The site on this RagB/SusD family nutrient uptake outer membrane protein posed a problem of mixed chemistry: its helices and loops presented aromatic and aliphatic side chains interspersed with acidic and other polar groups. A binder had to cover the nonpolar surface without stranding the polar groups beside it. All structures and binding effects described here were computed, not measured.

Target sequence: MYSAIKDYNIFISSAQNYGNANADSKADADLYAGEALCFRAYSYMELVRHFAKAYNAATASSDLGVPLVIAYNQLEKPHRATVAKVYEQIKADLDQAASLGIADKKGKLRSELVTADVLNMLYARYYLDTKNNEKAAEYAEKVINSEAEYVVSSNADYK

The starting minibinder had 63 residues, forming two helices and an acidic tail: SRLERLLAYKRDLQRFLADVAAANGGADNPEVKEFRRAADRVFFHRARILLADDDDDDDDFFR

The two are predicted to dock like this:
């Protein structure tokens, strides 16, 4: 799983460097970076769920999570971050993906594309893991309402 | 179809990477090679998720 995260880190950095240097390509580069940020957030959610204690607001700041490897070509694995810090990084990745254009990218959840529906499902999972059931439901409803809209407008042959 | 969309995504990504190579003095630039390798591995991880999605009914983001 950390091998995939290192691939995401290189891809994100390379895409953003290129987009920052090439204005005509920035929108596409930002979307590619945003997709990989969603994959990194998903990967860290899987890691922390399998290898650390569940989020508890009273203890998350001291409970050991997993090492955070987020820099381009980071060679040294740091010590374990706290559960709170891992979830902070997950949220930051989702927020950055949203700002890079994923929040406005169309496509239903069952497509092969990382879209606003995928991002909203990742937010829902994040809030569920961090015990904010109200926010988790809010984001899940965004996906449900979007899927109902697509079903009305889409051709059934795709399914 | 799902497969057609995945292949279209791959084609578009390869075109984008060709533009990156052209802007950076060609495909032999070490930074371009590294970006392309990372892109191939990221696509591989995406393809694996797609194949697993056909068997599971869960919170997976590609169901």
């Amino acid at each position: 799983m950390y091998s995939a995260i290192k691939d995401y880190n290189i891809f994100i950095s390379s895409a953003q460097n290129y987009g920052n240097a090439n204005a005509d390509s920035k929108a596409d580069a930002d979307l590619y970076a945003g997709e990989a940020l969603c994959f990194r957030a998903y990967s860290y959610m899987e890691l922390v769920r399998h290898f650390a204690k569940a989020y508890n607001a009273a203890t998350a700041s001291s409970d050991l999570g997993v090492p955070l490897v987020i820099a381009y070509n980071q060679l040294e694995k740091p010590h374990r971050a706290t559960v709170a810090k891992v979830y902070e990084q997950i949220k930051a990745d989702l927020d950055q993906a949203a700002s890079l254009g994923i929040a406005d990218k169309k496509g239903k959840l069952r497509s092969e594309l990382v879209t606003a529906d995928v991002l909203n499902m990742l937010y829902a999972r994040y809030y569920l893991d961090t015990k904010n059931n109200e926010k988790a439901a809010e984001y899940a409803e965004k996906v449900i309402n979007s899927e109902a809209e697509y079903v009305v407008s889409s051709n059934a042959d795709y399914k | 179809s799902r497969l057609e969309r995945l292949l279209a995504y791959k084609r578009d990504l390869q075109r984008f990477l060709a533009d990156v190579a052209a802007a950076n003095g060609g495909a032999d630039n070490p930074e371009v090679k590294e970006f392309r390798r990372a892109a191939d591995r990221v696509f591989f991880h995406r393809a694996r998720i797609l194949l697993a999605d056909d068997d599971d009914d869960d919170d997976d983001f590609f169901r």

Each variant was compared with its parent, the best design up to that point. Mutations always refer to the binder.

H45R replaced a second-helix histidine that rested against target A4 and Y8. Predicted affinity decreased sharply, and no reliable pose emerged. The longer, charged arginine may have fitted poorly where a compact ring had lain.

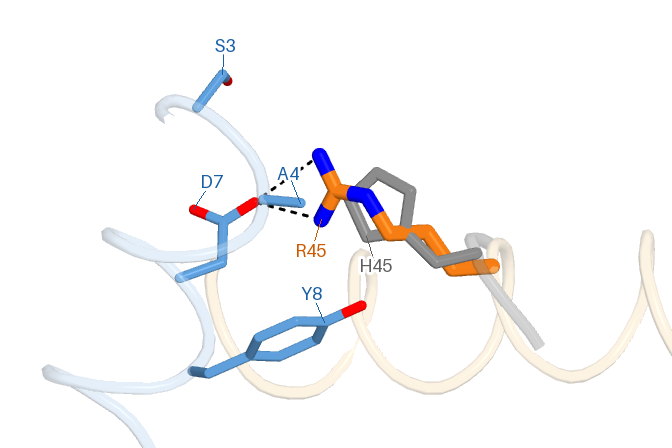
H45R near target S3, A4, D7 and Y8, with the old side chain gray, the new one orange and target residues blue. These views use one predicted model apiece and draw its polar contacts as dashes; only those that persist from model to model count as bonds in the text.

R2Y, L13A and R46A were combined. In the first helix, R2 grazed target R110 and E112, while L13 lay against target F11 and Y32; in the second, R46 contacted target F39 and hydrogen-bonded to the E112 backbone. The variant was far less likely to bind, by the model, which could not place it with confidence. Both alanines removed interface bulk, but no mutation could be blamed individually.

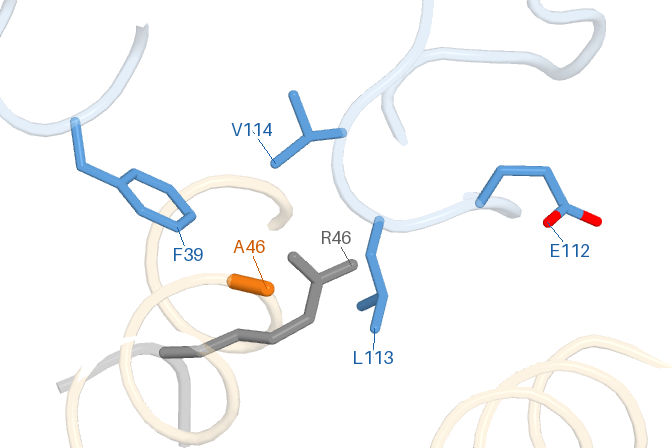
R46A with target F39, E112, L113 and V114.

A23L, N24T and D59A altered two first-helix residues that brushed target Y18 (A23 also grazed N22) and a tail aspartate with no stable partner. A large decrease in predicted affinity followed. The binding mode became uncertain, which such marginal contacts did not explain.

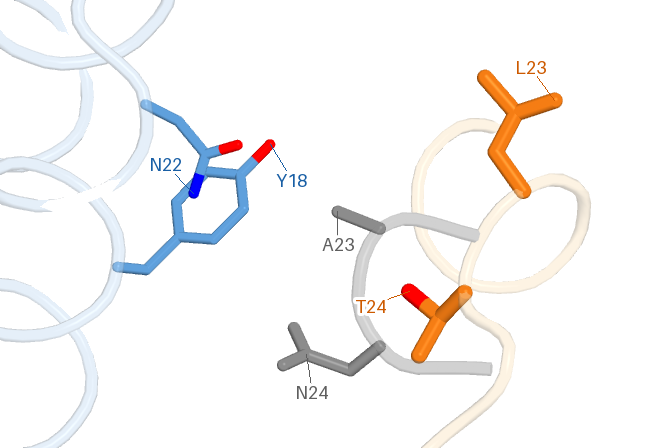
A23L and N24T, overlaid on the parent's pose, near target Y18 and N22.

S1V changed the N-terminal serine, which had no persistent contact with the target. By the model, binding became much less likely. No dependable complex was obtained, and the contacts offered no reason.

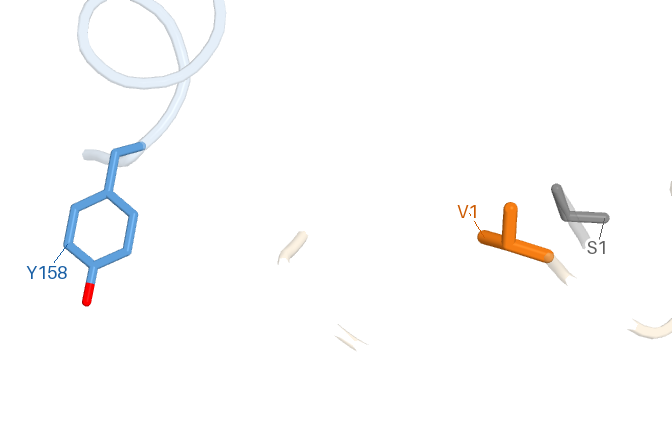
S1V with target Y158.

A39K put lysine in place of a second-helix alanine that sat against target F11. Predicted affinity fell steeply, leaving no trustworthy pose. A long, charged side chain probably lacked room against that ring.

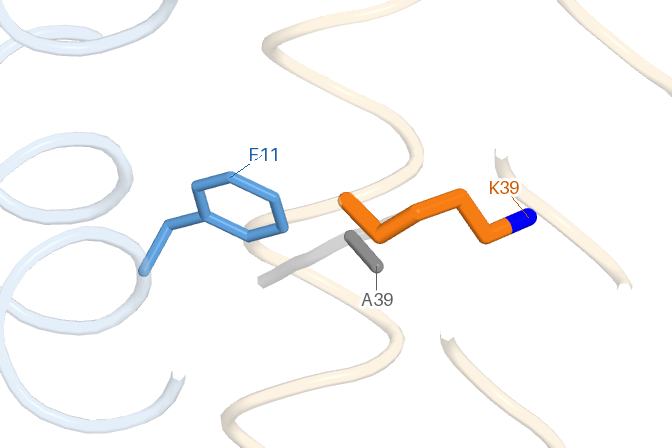
A39K with target F11.

Y9F, F61L and F62M changed three aromatic residues. Binder Y9 lay against target Y32, E35 and L113 and hydrogen-bonded to E35; in the tail, F61 contacted target Y42, M121 and L122, and F62 met target F39. This variant was much less likely to bind, by the model, and its placement was unresolved. Losing the hydroxyl, the tail rings or both could have been responsible.

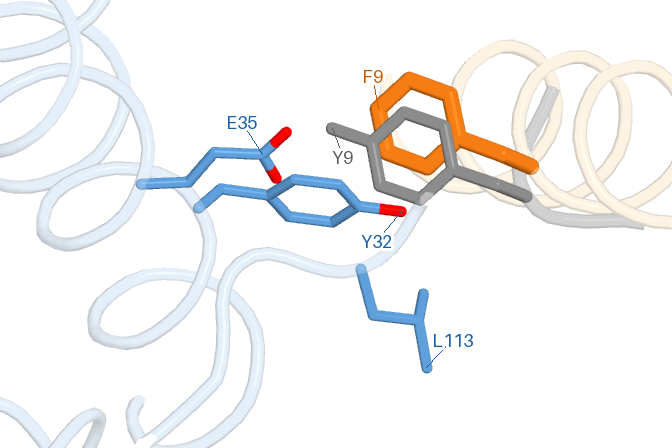
Y9F with target Y32, E35 and L113.

R5N, D19F and V42W were made together. R5 lightly touched target S111 and E112, D19 skimmed target Y18, and V42 nestled among target D7, Y8 and F11. Predicted affinity decreased greatly, with no credible docking geometry. Crowding by tryptophan was a plausible cause, although it was not tested alone.

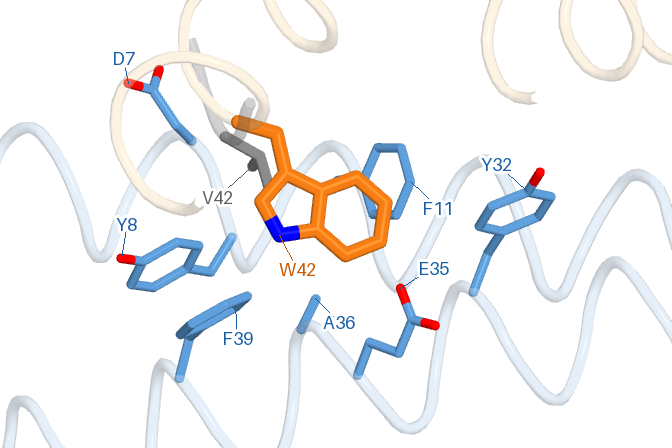
V42W, overlaid on the parent's pose, among target residues including D7, Y8, F11 and F39.

E34R reversed the charge of a second-helix residue that contacted target I10 and Y72 and hydrogen-bonded to Y72. Predicted affinity was essentially unchanged, and the parent was retained. Arginine reproduced those interactions, while binder F61 gained contact with target V118. The sign of the charge at position 34 seemed to matter little.

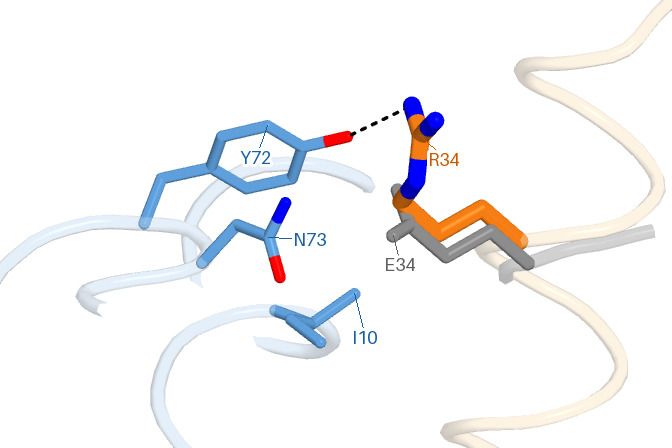
E34R with target I10, Y72 and N73.

E34F placed an aromatic ring at the same position, beside target I10 and Y72. The model rated binding far less likely and settled on no reliable pose. A bulky, rigid ring perhaps could not adjust as the flexible glutamate and arginine had.

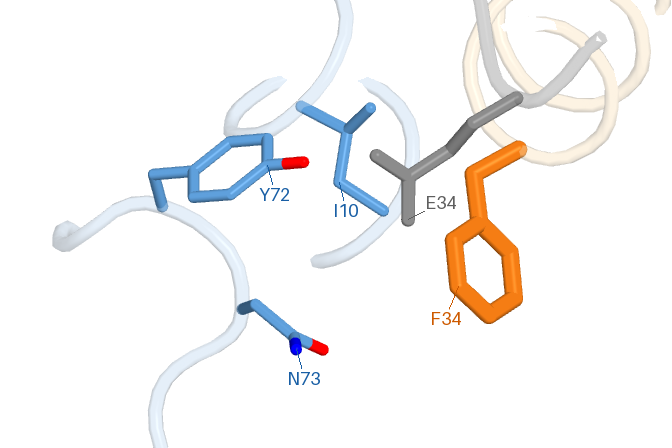
E34F with target I10, Y72 and N73.

E34V exchanged that glutamate, with its hydrogen bond to target Y72, for a short, branched side chain. Predicted affinity increased, and this variant became the parent. Valine only grazed target I10, S14 and Y72. Elsewhere, binder A8 reached target S111 and binder H45 reached target D7, although binder Y9 lost its packing against target E35. The bond to Y72 was evidently dispensable, and a smaller residue may have let the helices settle more favorably.

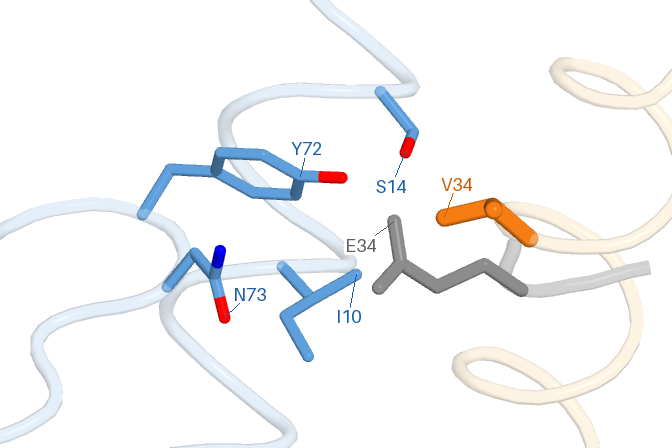
E34V with target I10, S14, Y72 and N73.

R46Q shortened and neutralized an arginine that, in the new parent, hydrogen-bonded to target Y8 and lay against Y8 and F39. The variant was more likely to bind, by the model, and the mutation was carried forward. Glutamine contacted target F39 and L113. Binder H45 gained packing against target Y8, and binder I49 against target F39 and Y42, while binder V42 lost touch with F39. A neutral amide probably suited this largely nonpolar patch better than a bulky cation.

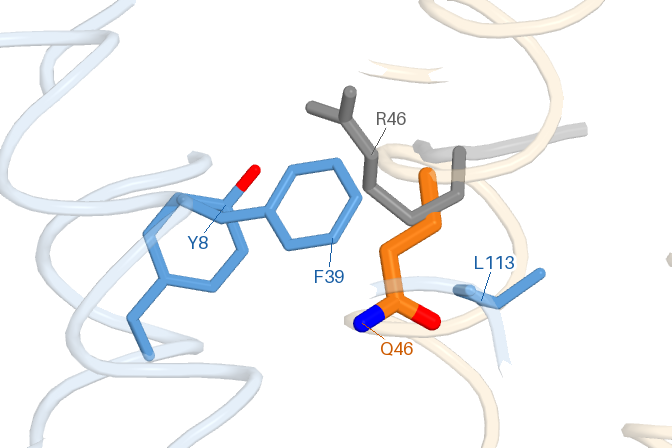
R46Q with target Y8, F39 and L113.

F35M replaced the second-helix ring that covered target F11, S14 and A15. The decrease in predicted affinity was large. Methionine reached the same residues, but the pose shifted. Binder E31 found target S14 and binder A23 found target Y18, whereas binder L13, F16 and A38 lost contact with target F11, D28 and I10, respectively. The flat, rigid ring had apparently helped hold both helices in register.

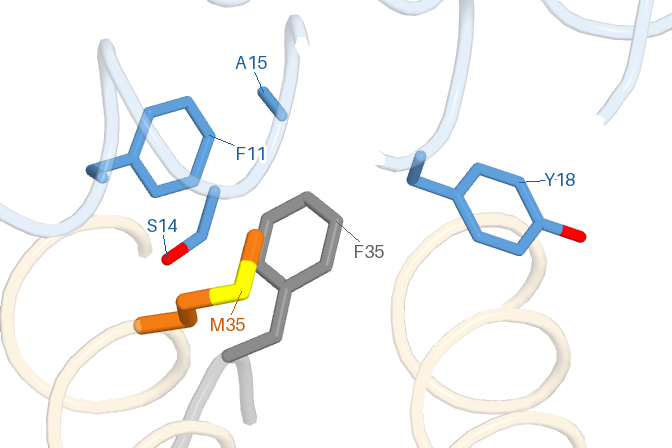
F35M with target F11, S14, A15 and Y18.

D19T, D60T and F61Y were introduced together. D19 skimmed target Y18, D60 had no stable partner, and F61 lay against target Y42, M121, L122 and R125. Predicted affinity increased, and all three passed into the parent. T19 remained peripheral, but T60 contacted target D117 and hydrogen-bonded to E147. Y61 moved to target L113 and V118, hydrogen-bonding to the L113 backbone. Binder R5 gained a hydrogen bond to the target L109 backbone, while binder D59 lost a salt bridge with target R125. Less negative charge near the target's acids and an added hydroxyl may both have helped, but their contributions were not separated.

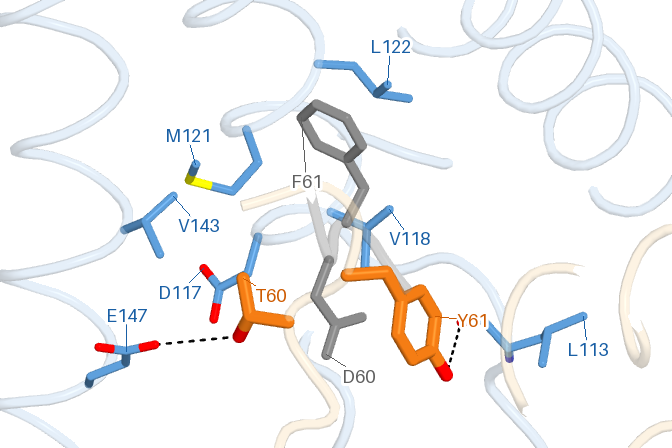
F61Y and D60T among target residues including L113, D117, V118 and E147.

Y9L, V20E and A38P affected both helices. Y9 lay against target Y32, E35 and L113 and hydrogen-bonded to E35, V20 met target Y18, and A38 rested on target I10 and F11. Predicted affinity dropped sharply, and the complex could not be modelled reliably. The lost tyrosine, a charge beside Y18 and a helix-breaking proline were all plausible, unseparated causes.

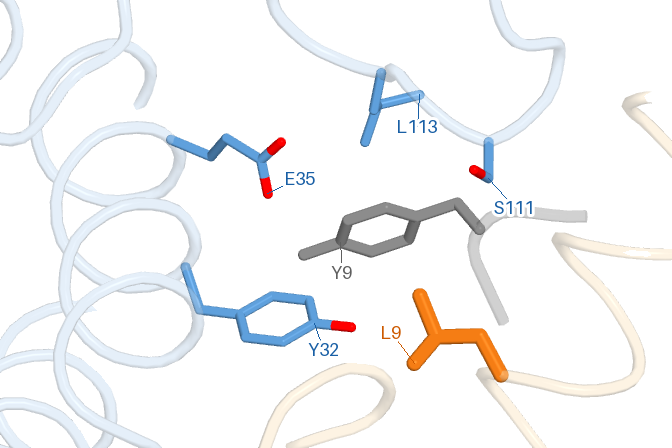
Y9L, overlaid on the parent's pose, with target Y32, E35, S111 and L113.

F62I altered a tail phenylalanine that by then sat among target F39, Y42, V118 and L122. Binding was less likely, by the model. Isoleucine held no lasting contact, and binder R5, A8 and D12 lost interactions with target L109, R110 and S111, respectively. Hydrophobicity without the ring's shape seemed insufficient.

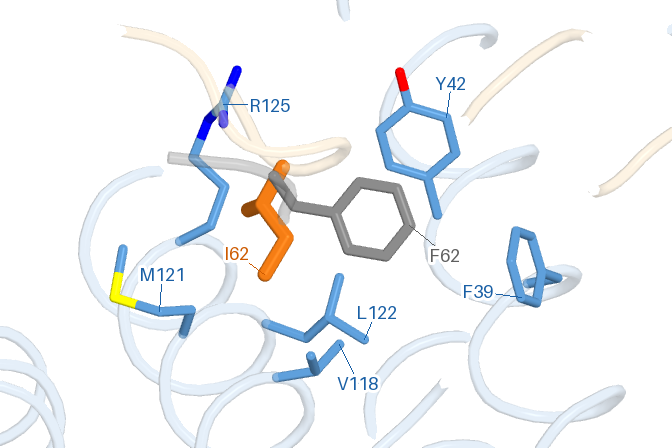
F62I with target F39, Y42, V118, M121, L122 and R125.

F62Y added a hydroxyl to the ring in that same pocket. Predicted affinity decreased. Tyrosine kept target F39, Y42 and V118 but not L122, and binder R5, T60 and Y61 lost their hydrogen bonds to target L109, E147 and L113, respectively. The hydroxyl may have prevented the ring from seating fully.

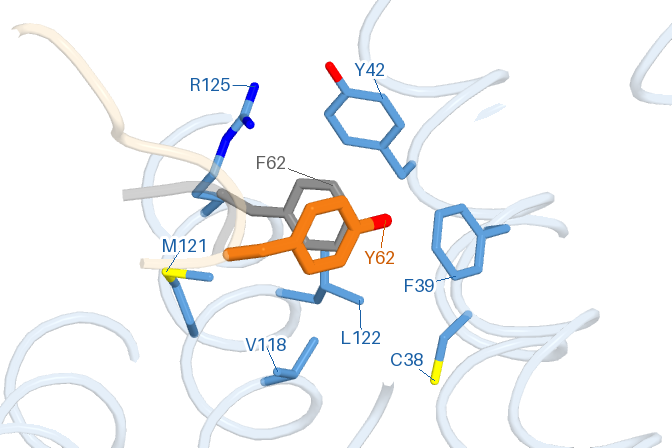
F62Y among target residues including F39, Y42, V118 and L122.

F62Q substituted a polar amide for that phenylalanine. By the model, this variant was less likely to bind. Glutamine found no stable partner, and binder R5, D12 and T60 lost interactions with target L109, S111 and E147, respectively. A flexible, polar side chain probably could not anchor the tail in this nonpolar pocket.

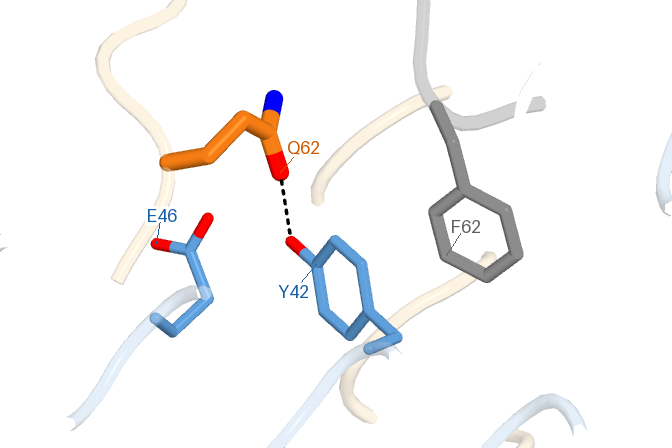
F62Q, with the parent overlaid on the variant's pose, near target Y42 and E46.

The best design carried D19T, E34V, R46Q, D60T and F61Y, had a confidently modelled interface and was predicted to bind far better than the starting sequence: SRLERLLAYKRDLQRFLATVAAANGGADNPEVKVFRRAADRVFFHQARILLADDDDDDDTYFR

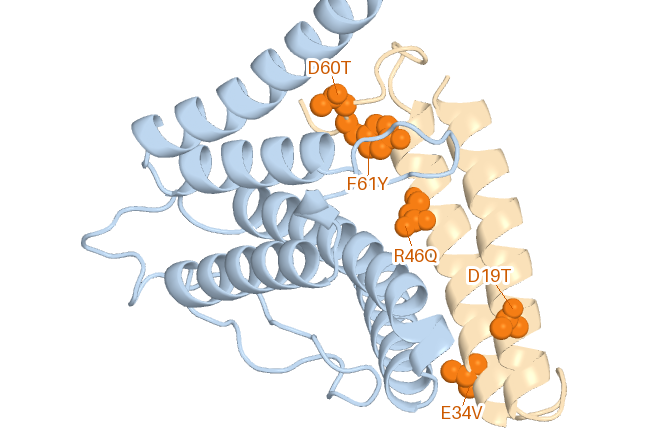
The final complex, with the target pale blue, the binder pale orange and side chains that differ from the start shown as orange spheres.

Overall, the predictions favored a binder that covered target F11, Y32 and F39 with closely fitting side chains. In the first helix, binder Y9, L13 and F16 surrounded target Y32, with the Y9 hydroxyl engaging target E35. The second helix did best with phenylalanine at 35, small residues at 38, 39 and 42, histidine at 45, valine at 34 and neutral glutamine at 46, although 38 and 42 were changed only in combinations. In the tail, phenylalanine was preferred at 62, and T60 and Y61, tested only as part of a group, supplied hydrogen bonds to target E147 and the L113 backbone. The predictions disfavored long cations at 39 and 45, an aromatic ring at 34, methionine at 35, and either removing the ring or adding a hydroxyl at 62.